User: The target is UPF0235 protein HYPDE_39368, from Pseudomonadota.

Target sequence: MSDVRDGAFPERKPWRHGAACVIAHFRLTPKSSKDAVEGVTSTSDGPAFQARVRAVPEHGAANEALEELVARWLNLPKRSVSLASGGKSRLKALRIAGEPEALDRLLQMKINEFQR

Starting antibody Fv, numbered sequentially along each chain: VH: QVQLQQSDAELVKPGASVKISCKASGYDIIKYFIHWVKQKPEQGLEWIGYIYLLIEFTKYNEKFKGKATLTADKSSSTAYMQLNSLTSEDSAVYFCKMWPIDYWGQGTTLTVSS VL: DIVMTQSQKFMSTSLGNRVSVTCKASQNIDTYLAWFQQKPGQSPKTLIYSASKRHSGVPDRFTGSGSGTDFTLTINNVQSEDLAEYFCQQNYTTPRTFGGGTKLEIK

Co-folded model of the target and the binder:
């Protein structure tokens, strides 16, 4: 027996609340032709923002480029964004400092921009 | 150095309104959360709410909805709190705080007296 | 609302001693707790965030510990400039709430 229902399930978001922050998940493609956050994709660990950076995938360079890209993408101070996990993985978790409810609103606005 | 400069102390009559300012220097307030806190000697500290100007978002403690209105002006890097329908219970020192970098204003003393 | 309780309103000590200021939350707040210092006539200043992490510029004689519901700010080698009131605050959920404060006197 299969369940063929599609549609309006509760939204799974590529971020969760943490202590005075959100933890947002990214799938990073290094050595790309551009620095961009391009949408949301499915991963084995759940939904993640799809990100590309020009930086090579050497220890630290791609991670730093991702942190800078995300800060610029969200118009936040550079120090507000830091790697929480996934140092050598393409699946990254970033800590974004701020009030979780406000950051919920900000990140949802960014998702909506992908759909235009 | 970053400083949060608040407006001067106010002495007002019951029923009036007051607007307290909090000017940031050294930082662009659009990128930060500006919190407001009320302090009374015998009742301690109470969180009023915050404004996040980047997306024009405000969050209020339910206790202060209708009493306080939080606004900000990007061009002057100034946050404001208006307090309405003042009573003696509103007499307190009010602080603004820029977060998450955690700088506090010097406080504004409000005295509501008949 | 989460009630934050500091059971000691006043504490008295001598220079060089160790004191512990306690704070209890009415529910589990994990480590989402900050400690503030307020000296007479001044605005509050953050000492500790995330229950145990020292804010920039805070001397290492200030340490925070605890998680869940029971939290402690420890001041080692108390100095005269530590004459102040100490507050805890939870940032687990809104509304943010504060403890009632503990005034430290130095003999």
């Amino acid at each position: 027996m299969s369940d063929v229902r599609d549609g309006a399930f509760p939204e799974r978001k590529p971020w969760r609340h943490g202590a005075a922050c959100v933890i947002a998940h990214f799938r990073l493609t290094p050595k790309s032709s551009k620095d961009a956050v391009e949408g949301v994709t499915s991963t084995s660990d759940g939904p993640a923002f799809q990100a590309r950076v020009r930086a090579v995938p050497e220890h630290g360079a791609a991670n730093e480029a991702l942190e800078e890209l995300v800060a610029r993408w969200l118009n936040l101070p550079k120090r507000s964004v830091s790697l929480a996990s996934g140092g050598k993985s393409r699946l990254k978790a970033l800590r974004i400092a701020g009030e979780p409810e406000a950051l919920d609103r900000l990140l949802q606005m960014k998702i909506n921009e992908f759909q235009r | 150095q970053v400083q949060l400069q608040q407006s001067d102390a106010e002495l007002v009559k019951p029923g009036a309104s007051v607007k307290i300012s909090c000017k940031a220097s050294g930082y662009d307030i659009i990128k930060y959360f500006i919190h407001w806190v009320k302090q009374k000697p015998e009742q301690g500290l109470e969180w009023i709410g915050y404004i996040y100007l980047l997306i024009e978002f405000t969050k209020y403690n339910e206790k202060f909805k209708g009493k306080a209105t939080l606004t900000a002006d990007k061009s002057s890097s100034t946050a404001y709190m208006q307090l309405n329908s003042l009573t003696s219970e509103d007499s307190a020192v009010y602080f603004c705080k820029m977060w998450p970098i955690d700088y506090w204003g010097q406080g504004t003393t409000l005295t509501v007296s008949s | 609302d989460i009630v934050m309780t500091q059971s000691q309103k006043f504490m008295s000590t001598s220079l060089g001693n160790r004191v512990s200021v306690t704070c209890k939350a009415s529910q589990n707040i994990d480590t989402y707790l900050a400690w503030f210092q307020q000296k007479p006539g001044q605005s509050p200043k953050t000492l500790i965030y995330s229950a145990s992490k020292r804010h920039s510029g805070v001397p290492d004689r200030f340490t925070g510990s605890g998680s869940g519901t029971d939290f402690t700010l420890t001041i080692n080698n108390v100095q005269s400039e530590d004459l102040a009131e100490y507050f805890c605050q939870q940032n687990y959920t809104t509304p943010r709430t504060f403890g009632g404060g503990t005034k430290l006197e130095i003999k």

Every structure and outcome here is a computed prediction, not a laboratory measurement.

The first trial is L:Y32N (L: marks the light chain, H: the heavy, and unprefixed residues are the target's). L:Tyr32 touches Ala19 and hydrogen-bonds to its backbone. Should this edit go into affinity maturation?

Advisor: Yes, it is predicted to boost binding, and the variant becomes the current lead. L:Asn32 still touches Ala19 but lacks the hydrogen bond. A smaller side chain may fit this loop more comfortably, though the contacts alone don't explain the gain.

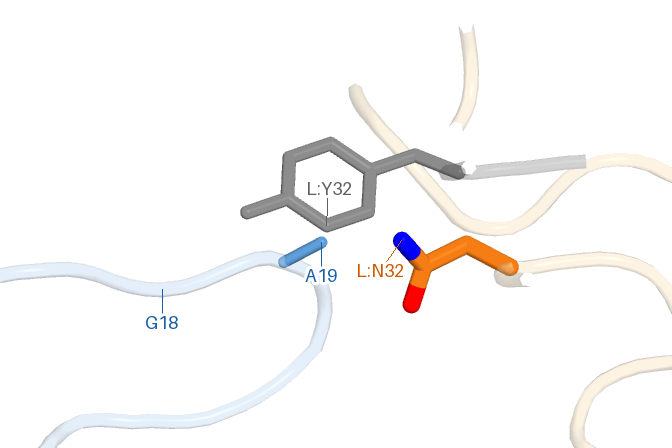
L:Y32N beside Gly18 and Ala19, with the old side chain gray, the new one orange and target residues blue. Dashes in these pictures mark polar contacts in a single prediction; only those that persist from model to model count as bonds in the text.

User: H:Leu54 rests against Asn75 and Leu106. True or false: H:L54Q binds less tightly than the current lead.

Advisor: False; it is predicted to bind more tightly, so the edit is kept. H:Gln54 hydrogen-bonds to the backbone of Leu74 and Asn75. Where a helix gives way to a loop, backbone groups often lack partners, which probably favors an amide over leucine's hydrocarbon.

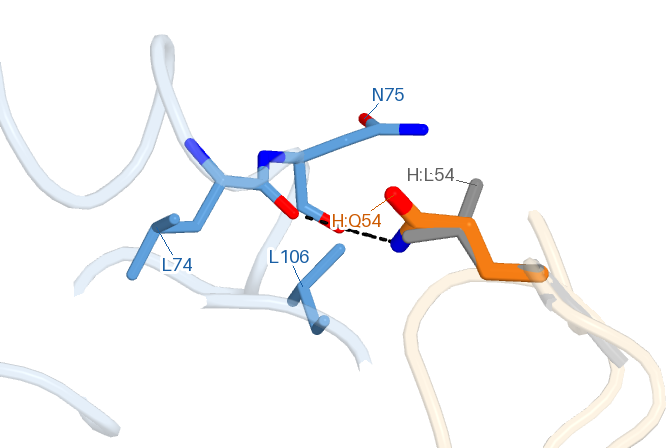
H:L54Q with Leu74, Asn75 and Leu106.

User: I'm deciding whether to order H:Y50L/H:W99A. H:Tyr50 contacts Glu99 and Ala102, and H:Trp99 contacts Ala20, Gly98 and Glu99. Does it bind better or worse?

Advisor: Neither; predicted binding is about the same, and the current lead stays. H:Leu50 keeps only Glu99, while H:Ala99 makes no lasting contact. Glu99 loses its hydrogen bond from H:His35 but gains a salt bridge from H:Lys59 and contact with H:Phe57, so neighbors may compensate for the missing rings.

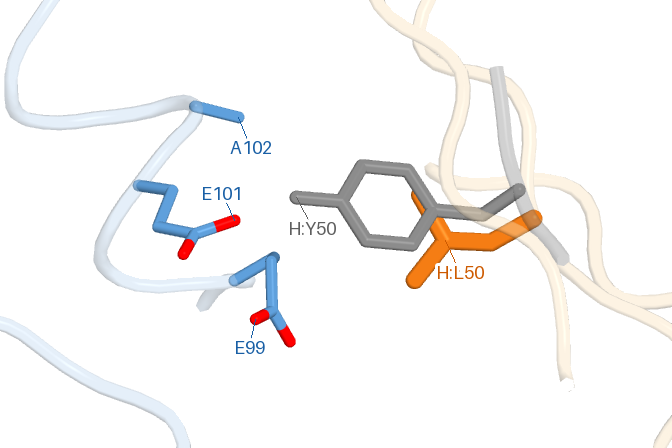
H:Y50L with Glu99, Glu101 and Ala102.

User: H:Lys31 lies along Asn75, Leu76 and Pro77, and H:Trp99 meets Ala20, Gly98 and Glu99. In the model, does H:K31Y/H:W99R tighten or loosen the complex?

Advisor: Neither; modelled binding is essentially unchanged, so both edits are set aside. H:Tyr31 keeps Asn75 and Pro77, and H:Arg99 forms a salt bridge with Glu99. H:Tyr50 gains hydrogen bonds, but the H:Lys59 bridge to Glu101 and the H:Gln54 bond to Leu74 disappear. Gains and losses plausibly cancel.

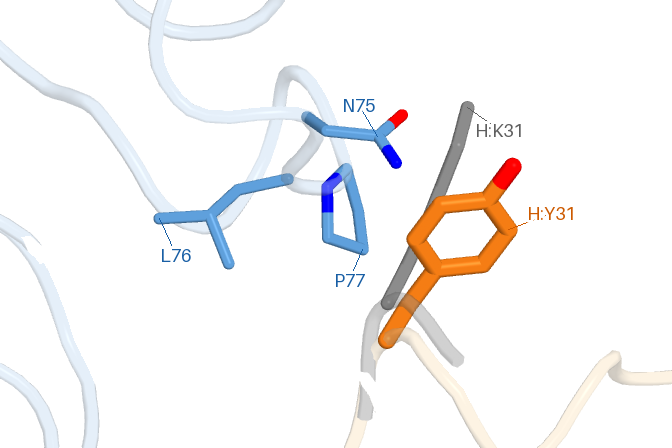
H:K31Y with Asn75, Leu76 and Pro77.

User: H:Phe57 covers Glu101, Ala102 and Arg105, while L:Thr94 only grazes Glu99. Does H:F57N/L:T94N reduce binding?

Advisor: Yes, predicted binding falls sharply, and the pair is dropped. H:Asn57 hardly reaches Ala102 and Arg105. L:Asn94 gains a hydrogen bond to Glu99, but H:His35 loses its own, and H:Gln54 loses its bond to Leu74. Removing a broad ring from the helix face is the likelier cause, although this trial cannot separate the edits.

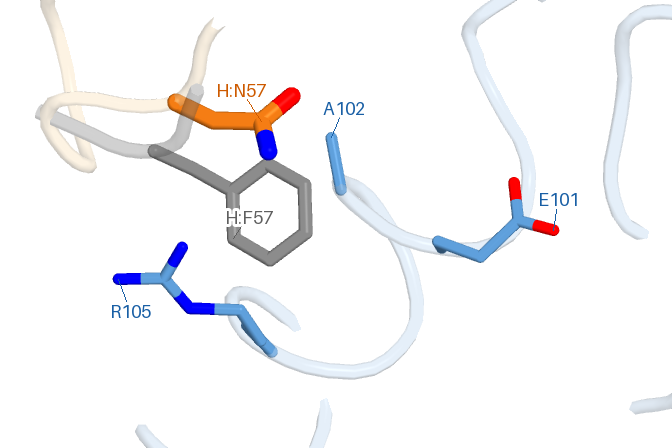
H:F57N with Glu101, Ala102 and Arg105.

User: H:Tyr32 leans on Pro77, and H:Lys59 forms a salt bridge with Glu101. Classify binding after H:Y32M/H:K59N as increased, decreased or unchanged.

Advisor: Unchanged in the prediction, so the current lead stands. H:Met32 preserves the nonpolar contact with Pro77, which H:Ile101 now touches too. H:Asn59 only brushes Glu101, suggesting that the salt bridge is dispensable, as such pairs often are when water competes for the charges.

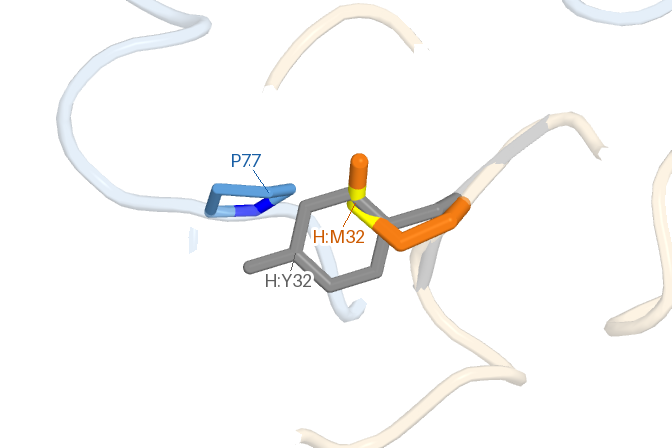
H:Y32M beside Pro77.

User: H:Tyr52 sits against Leu76, Ala102 and Leu106, and H:Trp99 against Ala20, Gly98 and Glu99. Should H:Y52F/H:W99F go into affinity maturation?

Advisor: Yes, the pair is predicted to strengthen binding, and both edits join the current lead. H:Phe52 keeps all its partners, and H:Phe99 keeps Gly98 and Glu99. H:Pro100 picks up Ala97, and Glu101 trades its H:Lys59 bridge for a hydrogen bond from H:Tyr50. Shedding tyrosine's hydroxyl may suit the nonpolar patch around H:Phe52, but either edit could contribute.

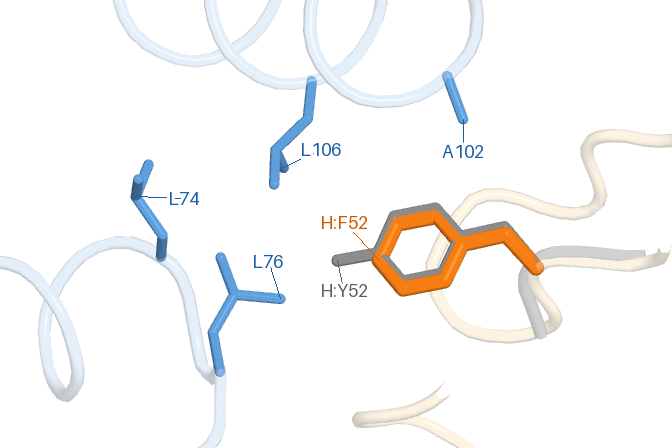
H:Y52F with Leu74, Leu76, Ala102 and Leu106.

User: L:Tyr92 has only a glancing contact with Ala19. True or false: L:Y92F binds less tightly than the current lead.

Advisor: False; predicted binding is roughly equal, and the edit is left out. L:Phe92 has no persistent target contact. This far toward the rim, the hydroxyl apparently matters little.

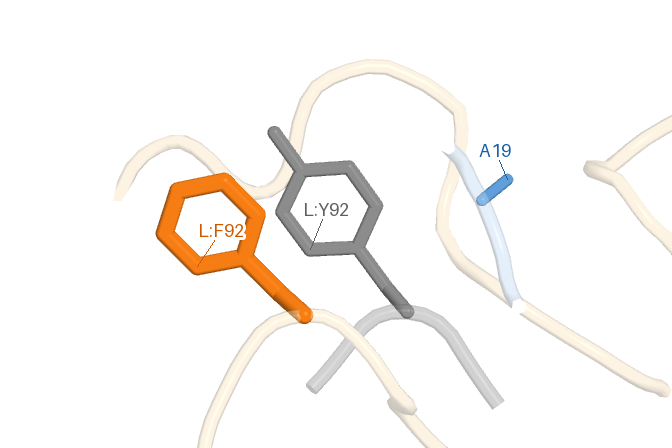
L:Y92F near Ala19.

User: I'm considering ordering H:Y50I/L:N32S. H:Tyr50 touches Glu99 and Ala102 and hydrogen-bonds to Glu101, while L:Asn32 touches Ala19. Is binding better or worse?

Advisor: Neither; it is computed to be about the same, so the current lead stays. H:Ile50 retains just Glu99, and L:Ser32 skims Ala19. H:His35 lets go of Glu99, but H:Phe57 reaches it and H:Lys59 bridges to Glu101 again. As with leucine at H:50, nearby residues seem to cover for the smaller side chain.

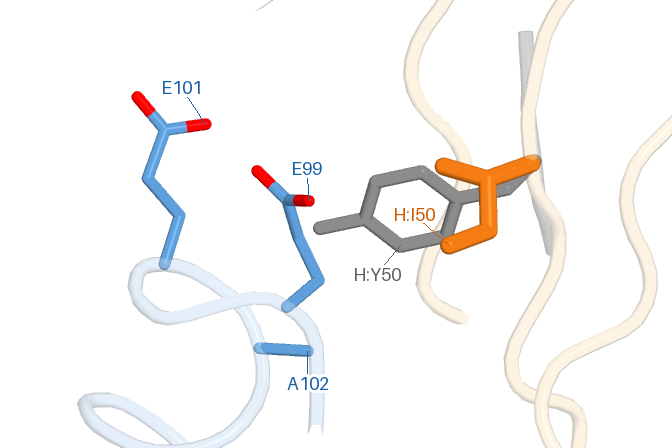
H:Y50I with Glu99, Glu101 and Ala102.

User: H:Phe33 nestles against Gly98, Glu99, Ala102 and Leu103. Does H:F33K tighten or loosen the modelled complex?

Advisor: It loosens the modelled complex greatly and is discarded. The variant's placement is too uncertain to describe any new contacts. Although Glu99 offers an opposite charge, lysine probably cannot replace a flat, nonpolar ring where the loop runs into the helix.

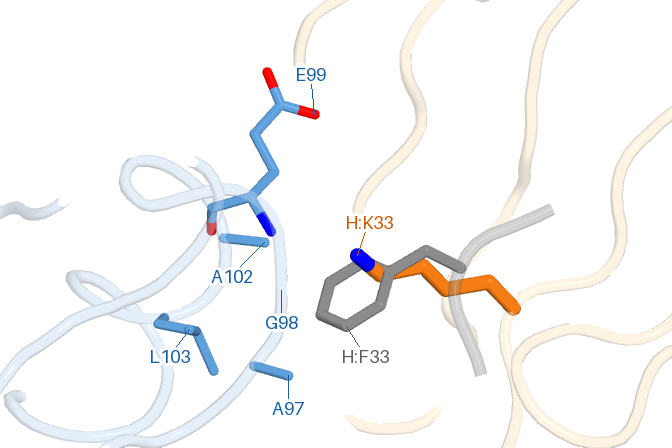
H:F33K with Ala97, Gly98, Glu99, Ala102 and Leu103.

User: L:Asn91 just brushes Ala19 and Ala20. Does L:N91V reduce binding?

Advisor: No, predicted binding holds, and the current lead is unchanged. L:Val91 is equally peripheral, probably too distant for its nonpolar surface to help. Glu101 switches from H:Tyr50 to H:Lys59 with no evident consequence.

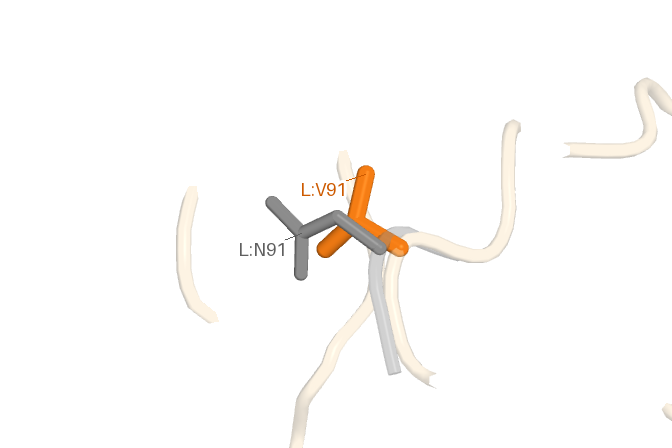
L:N91V, with no target residue near enough to draw.

User: H:Lys31 runs alongside Asn75, Leu76 and Pro77. Is binding increased, decreased or unchanged with H:K31W?

Advisor: Decreased, according to the prediction, so lysine stays. H:Trp31 touches only Pro77. Its rigid double ring may follow this loop poorly, whereas the smaller tyrosine, tolerated in an earlier pair, still reached Asn75.

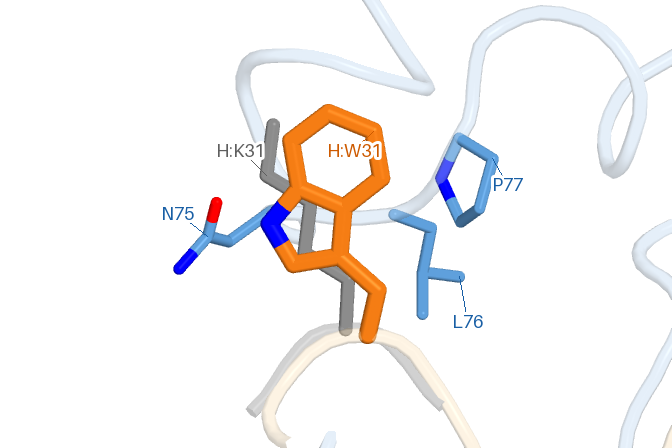
H:K31W with Asn75, Leu76 and Pro77.

User: L:Arg96 makes a salt bridge with Glu99. Should L:R96L go into affinity maturation?

Advisor: It is optional; predicted binding seems unaffected, and the current lead keeps arginine. L:Leu96 has no stable target contact, while Glu101 again exchanges H:Tyr50 for H:Lys59. Glu99 has several other antibody neighbors, which may make this charge pair expendable.

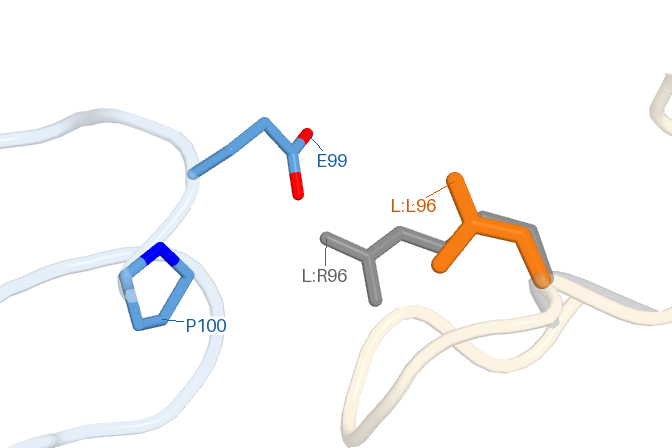
L:R96L near Glu99 and Pro100.

User: L:Asn32 rests on Ala19. True or false: L:N32T binds less tightly than the current lead.

Advisor: False; modelled binding is about equal, so asparagine remains. L:Thr32 keeps the Ala19 contact, and Glu101 makes the same partner swap. Together with the serine variant, this suggests that a compact side chain matters more here than asparagine's amide.

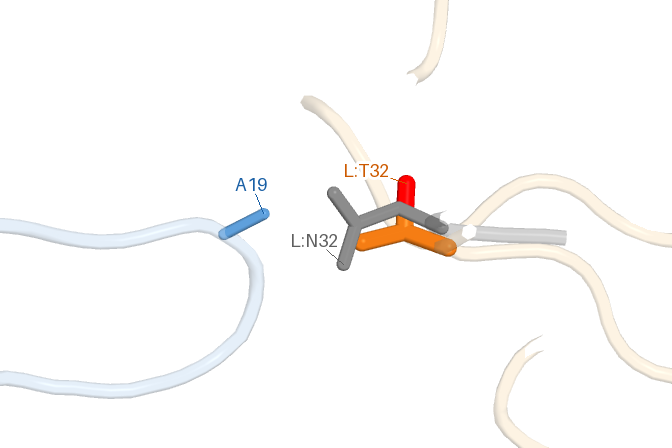
L:N32T beside Ala19.

User: H:Ile55 contacts Arg105, Leu106 and Met109, and H:Phe99 contacts Gly98 and Glu99. If I order H:I55V/H:F99W, is binding better or worse?

Advisor: Neither; the prediction is about level, and the current lead stands. H:Val55 keeps the same helix contacts with a shorter nonpolar branch. H:Trp99 regains Ala20, while H:Pro100 loses Ala97. Restoring tryptophan at no apparent cost hints that H:Y52F drove the earlier gain, though the valine edit prevents a clean comparison.

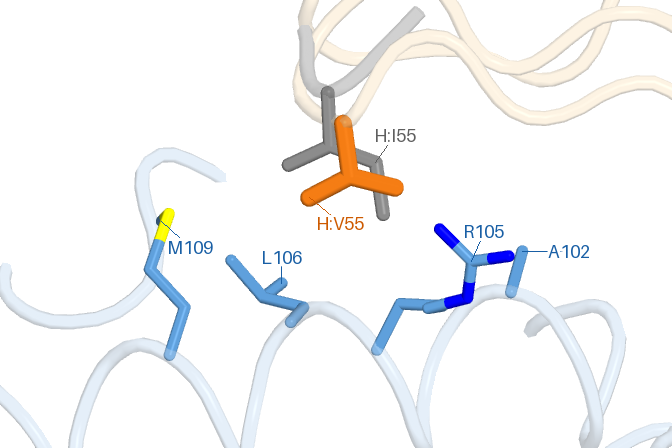
H:I55V with Ala102, Arg105, Leu106 and Met109.

User: H:Lys31 touches Asn75, Leu76 and Pro77, and H:Phe33 touches Gly98, Glu99, Ala102 and Leu103. Does H:K31R/H:F33L tighten or loosen the complex?

Advisor: It loosens the modelled complex severely, and neither edit is kept. H:Arg31 preserves the loop contacts and adds a hydrogen bond to the Leu76 backbone. H:Leu33, however, reaches only Glu99, which H:Phe99 no longer touches. Given the H:F33K result, losing the ring is the likely cause, and nonpolar character alone seems insufficient here.

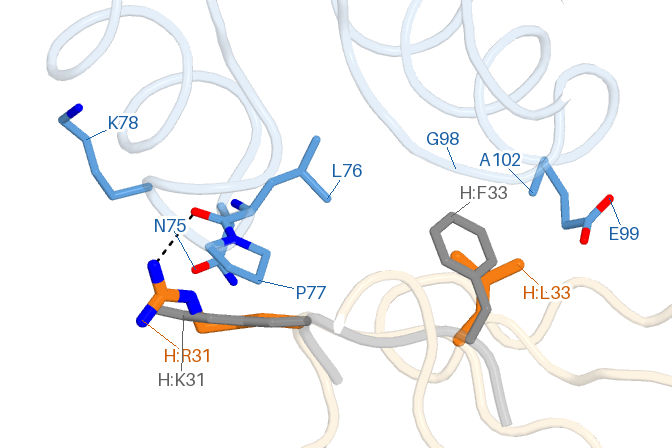
H:K31R/H:F33L with Asn75, Leu76, Pro77, Lys78, Gly98, Glu99 and Ala102.

User: H:Tyr50 lies against Glu99 and Ala102, with a hydrogen bond to Glu101. Does H:Y50R reduce binding?

Advisor: Yes, by a large predicted margin, so tyrosine stays. H:Arg50 forms a salt bridge with Glu99, but H:His35 and H:Phe99 no longer pack against that residue, and H:Phe33 loses Leu103. Since leucine and isoleucine were tolerated in paired edits, the trouble is probably a long, charged side chain disturbing its neighbors.

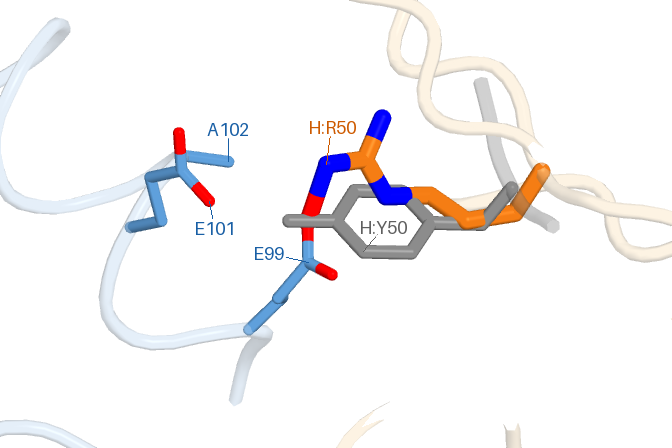
H:Y50R with Glu99, Glu101 and Ala102.

User: H:Lys31 meets Asn75, Leu76 and Pro77, while H:Phe57 spans Glu101, Ala102 and Arg105. How would you classify the effect of H:K31T/H:F57E on binding?

Advisor: Decreased in the model, and the pair is set aside. H:Thr31 keeps the loop contacts. H:Glu57 touches Ala102 and forms a salt bridge with Arg105, but gives up Glu101, and H:Phe52 loses Ala102. The edits aren't separated, but a charge pair seems a poor substitute for the ring, especially near the like-charged Glu101.

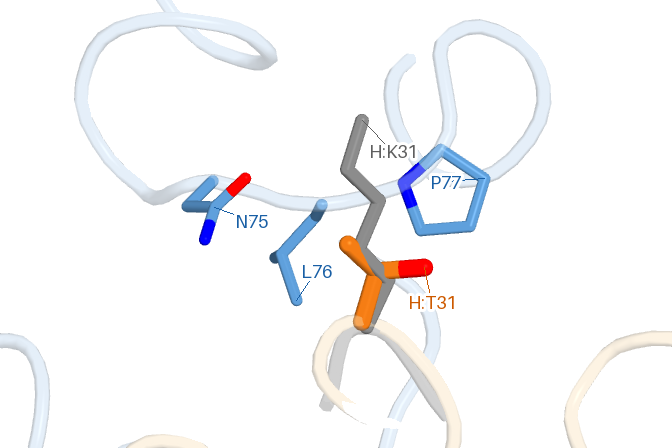
H:K31T with Asn75, Leu76 and Pro77.

User: Which design is best overall?

Advisor: The one carrying L:Y32N/H:L54Q/H:Y52F/H:W99F. It is predicted to bind far better than the starting antibody, with a confidently modelled interface.

Final sequence: VH: QVQLQQSDAELVKPGASVKISCKASGYDIIKYFIHWVKQKPEQGLEWIGYIFLQIEFTKYNEKFKGKATLTADKSSSTAYMQLNSLTSEDSAVYFCKMFPIDYWGQGTTLTVSS VL: DIVMTQSQKFMSTSLGNRVSVTCKASQNIDTNLAWFQQKPGQSPKTLIYSASKRHSGVPDRFTGSGSGTDFTLTINNVQSEDLAEYFCQQNYTTPRTFGGGTKLEIK

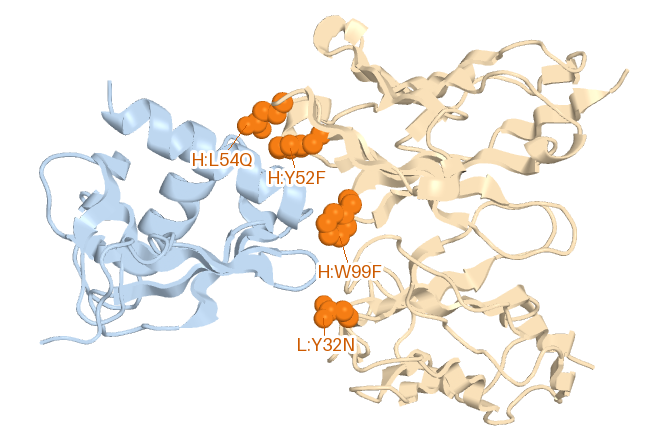
The final complex, with the target pale blue, the antibody pale orange and side chains that differ from the start as orange spheres.

User: What does this target want from a binder?

Advisor: The predictions favor heavy-chain rings over Gly98, Glu99 and the following helix. The clearest case is H:Phe33, which reaches Ala102 and Leu103, followed by H:Phe57 across Glu101, Ala102 and Arg105. They also favor phenylalanine at H:52 against Leu76 and Leu106, a branched nonpolar residue at H:55, and glutamine at H:54 to bond with the Leu74 and Asn75 backbone. Beside Ala19, L:32 does best with something small and polar.

H:99 accepts varied side chains, H:50 tolerates uncharged ones, and L:91 and L:92 contribute little. The salt bridges from H:Lys59 and L:Arg96 each appear dispensable.

The predictions argue against tryptophan at H:31, arginine at H:50, and giving up the rings at H:33 or H:57. Despite the target's glutamates and arginine, no variant that trades a ring for a salt bridge improves predicted binding.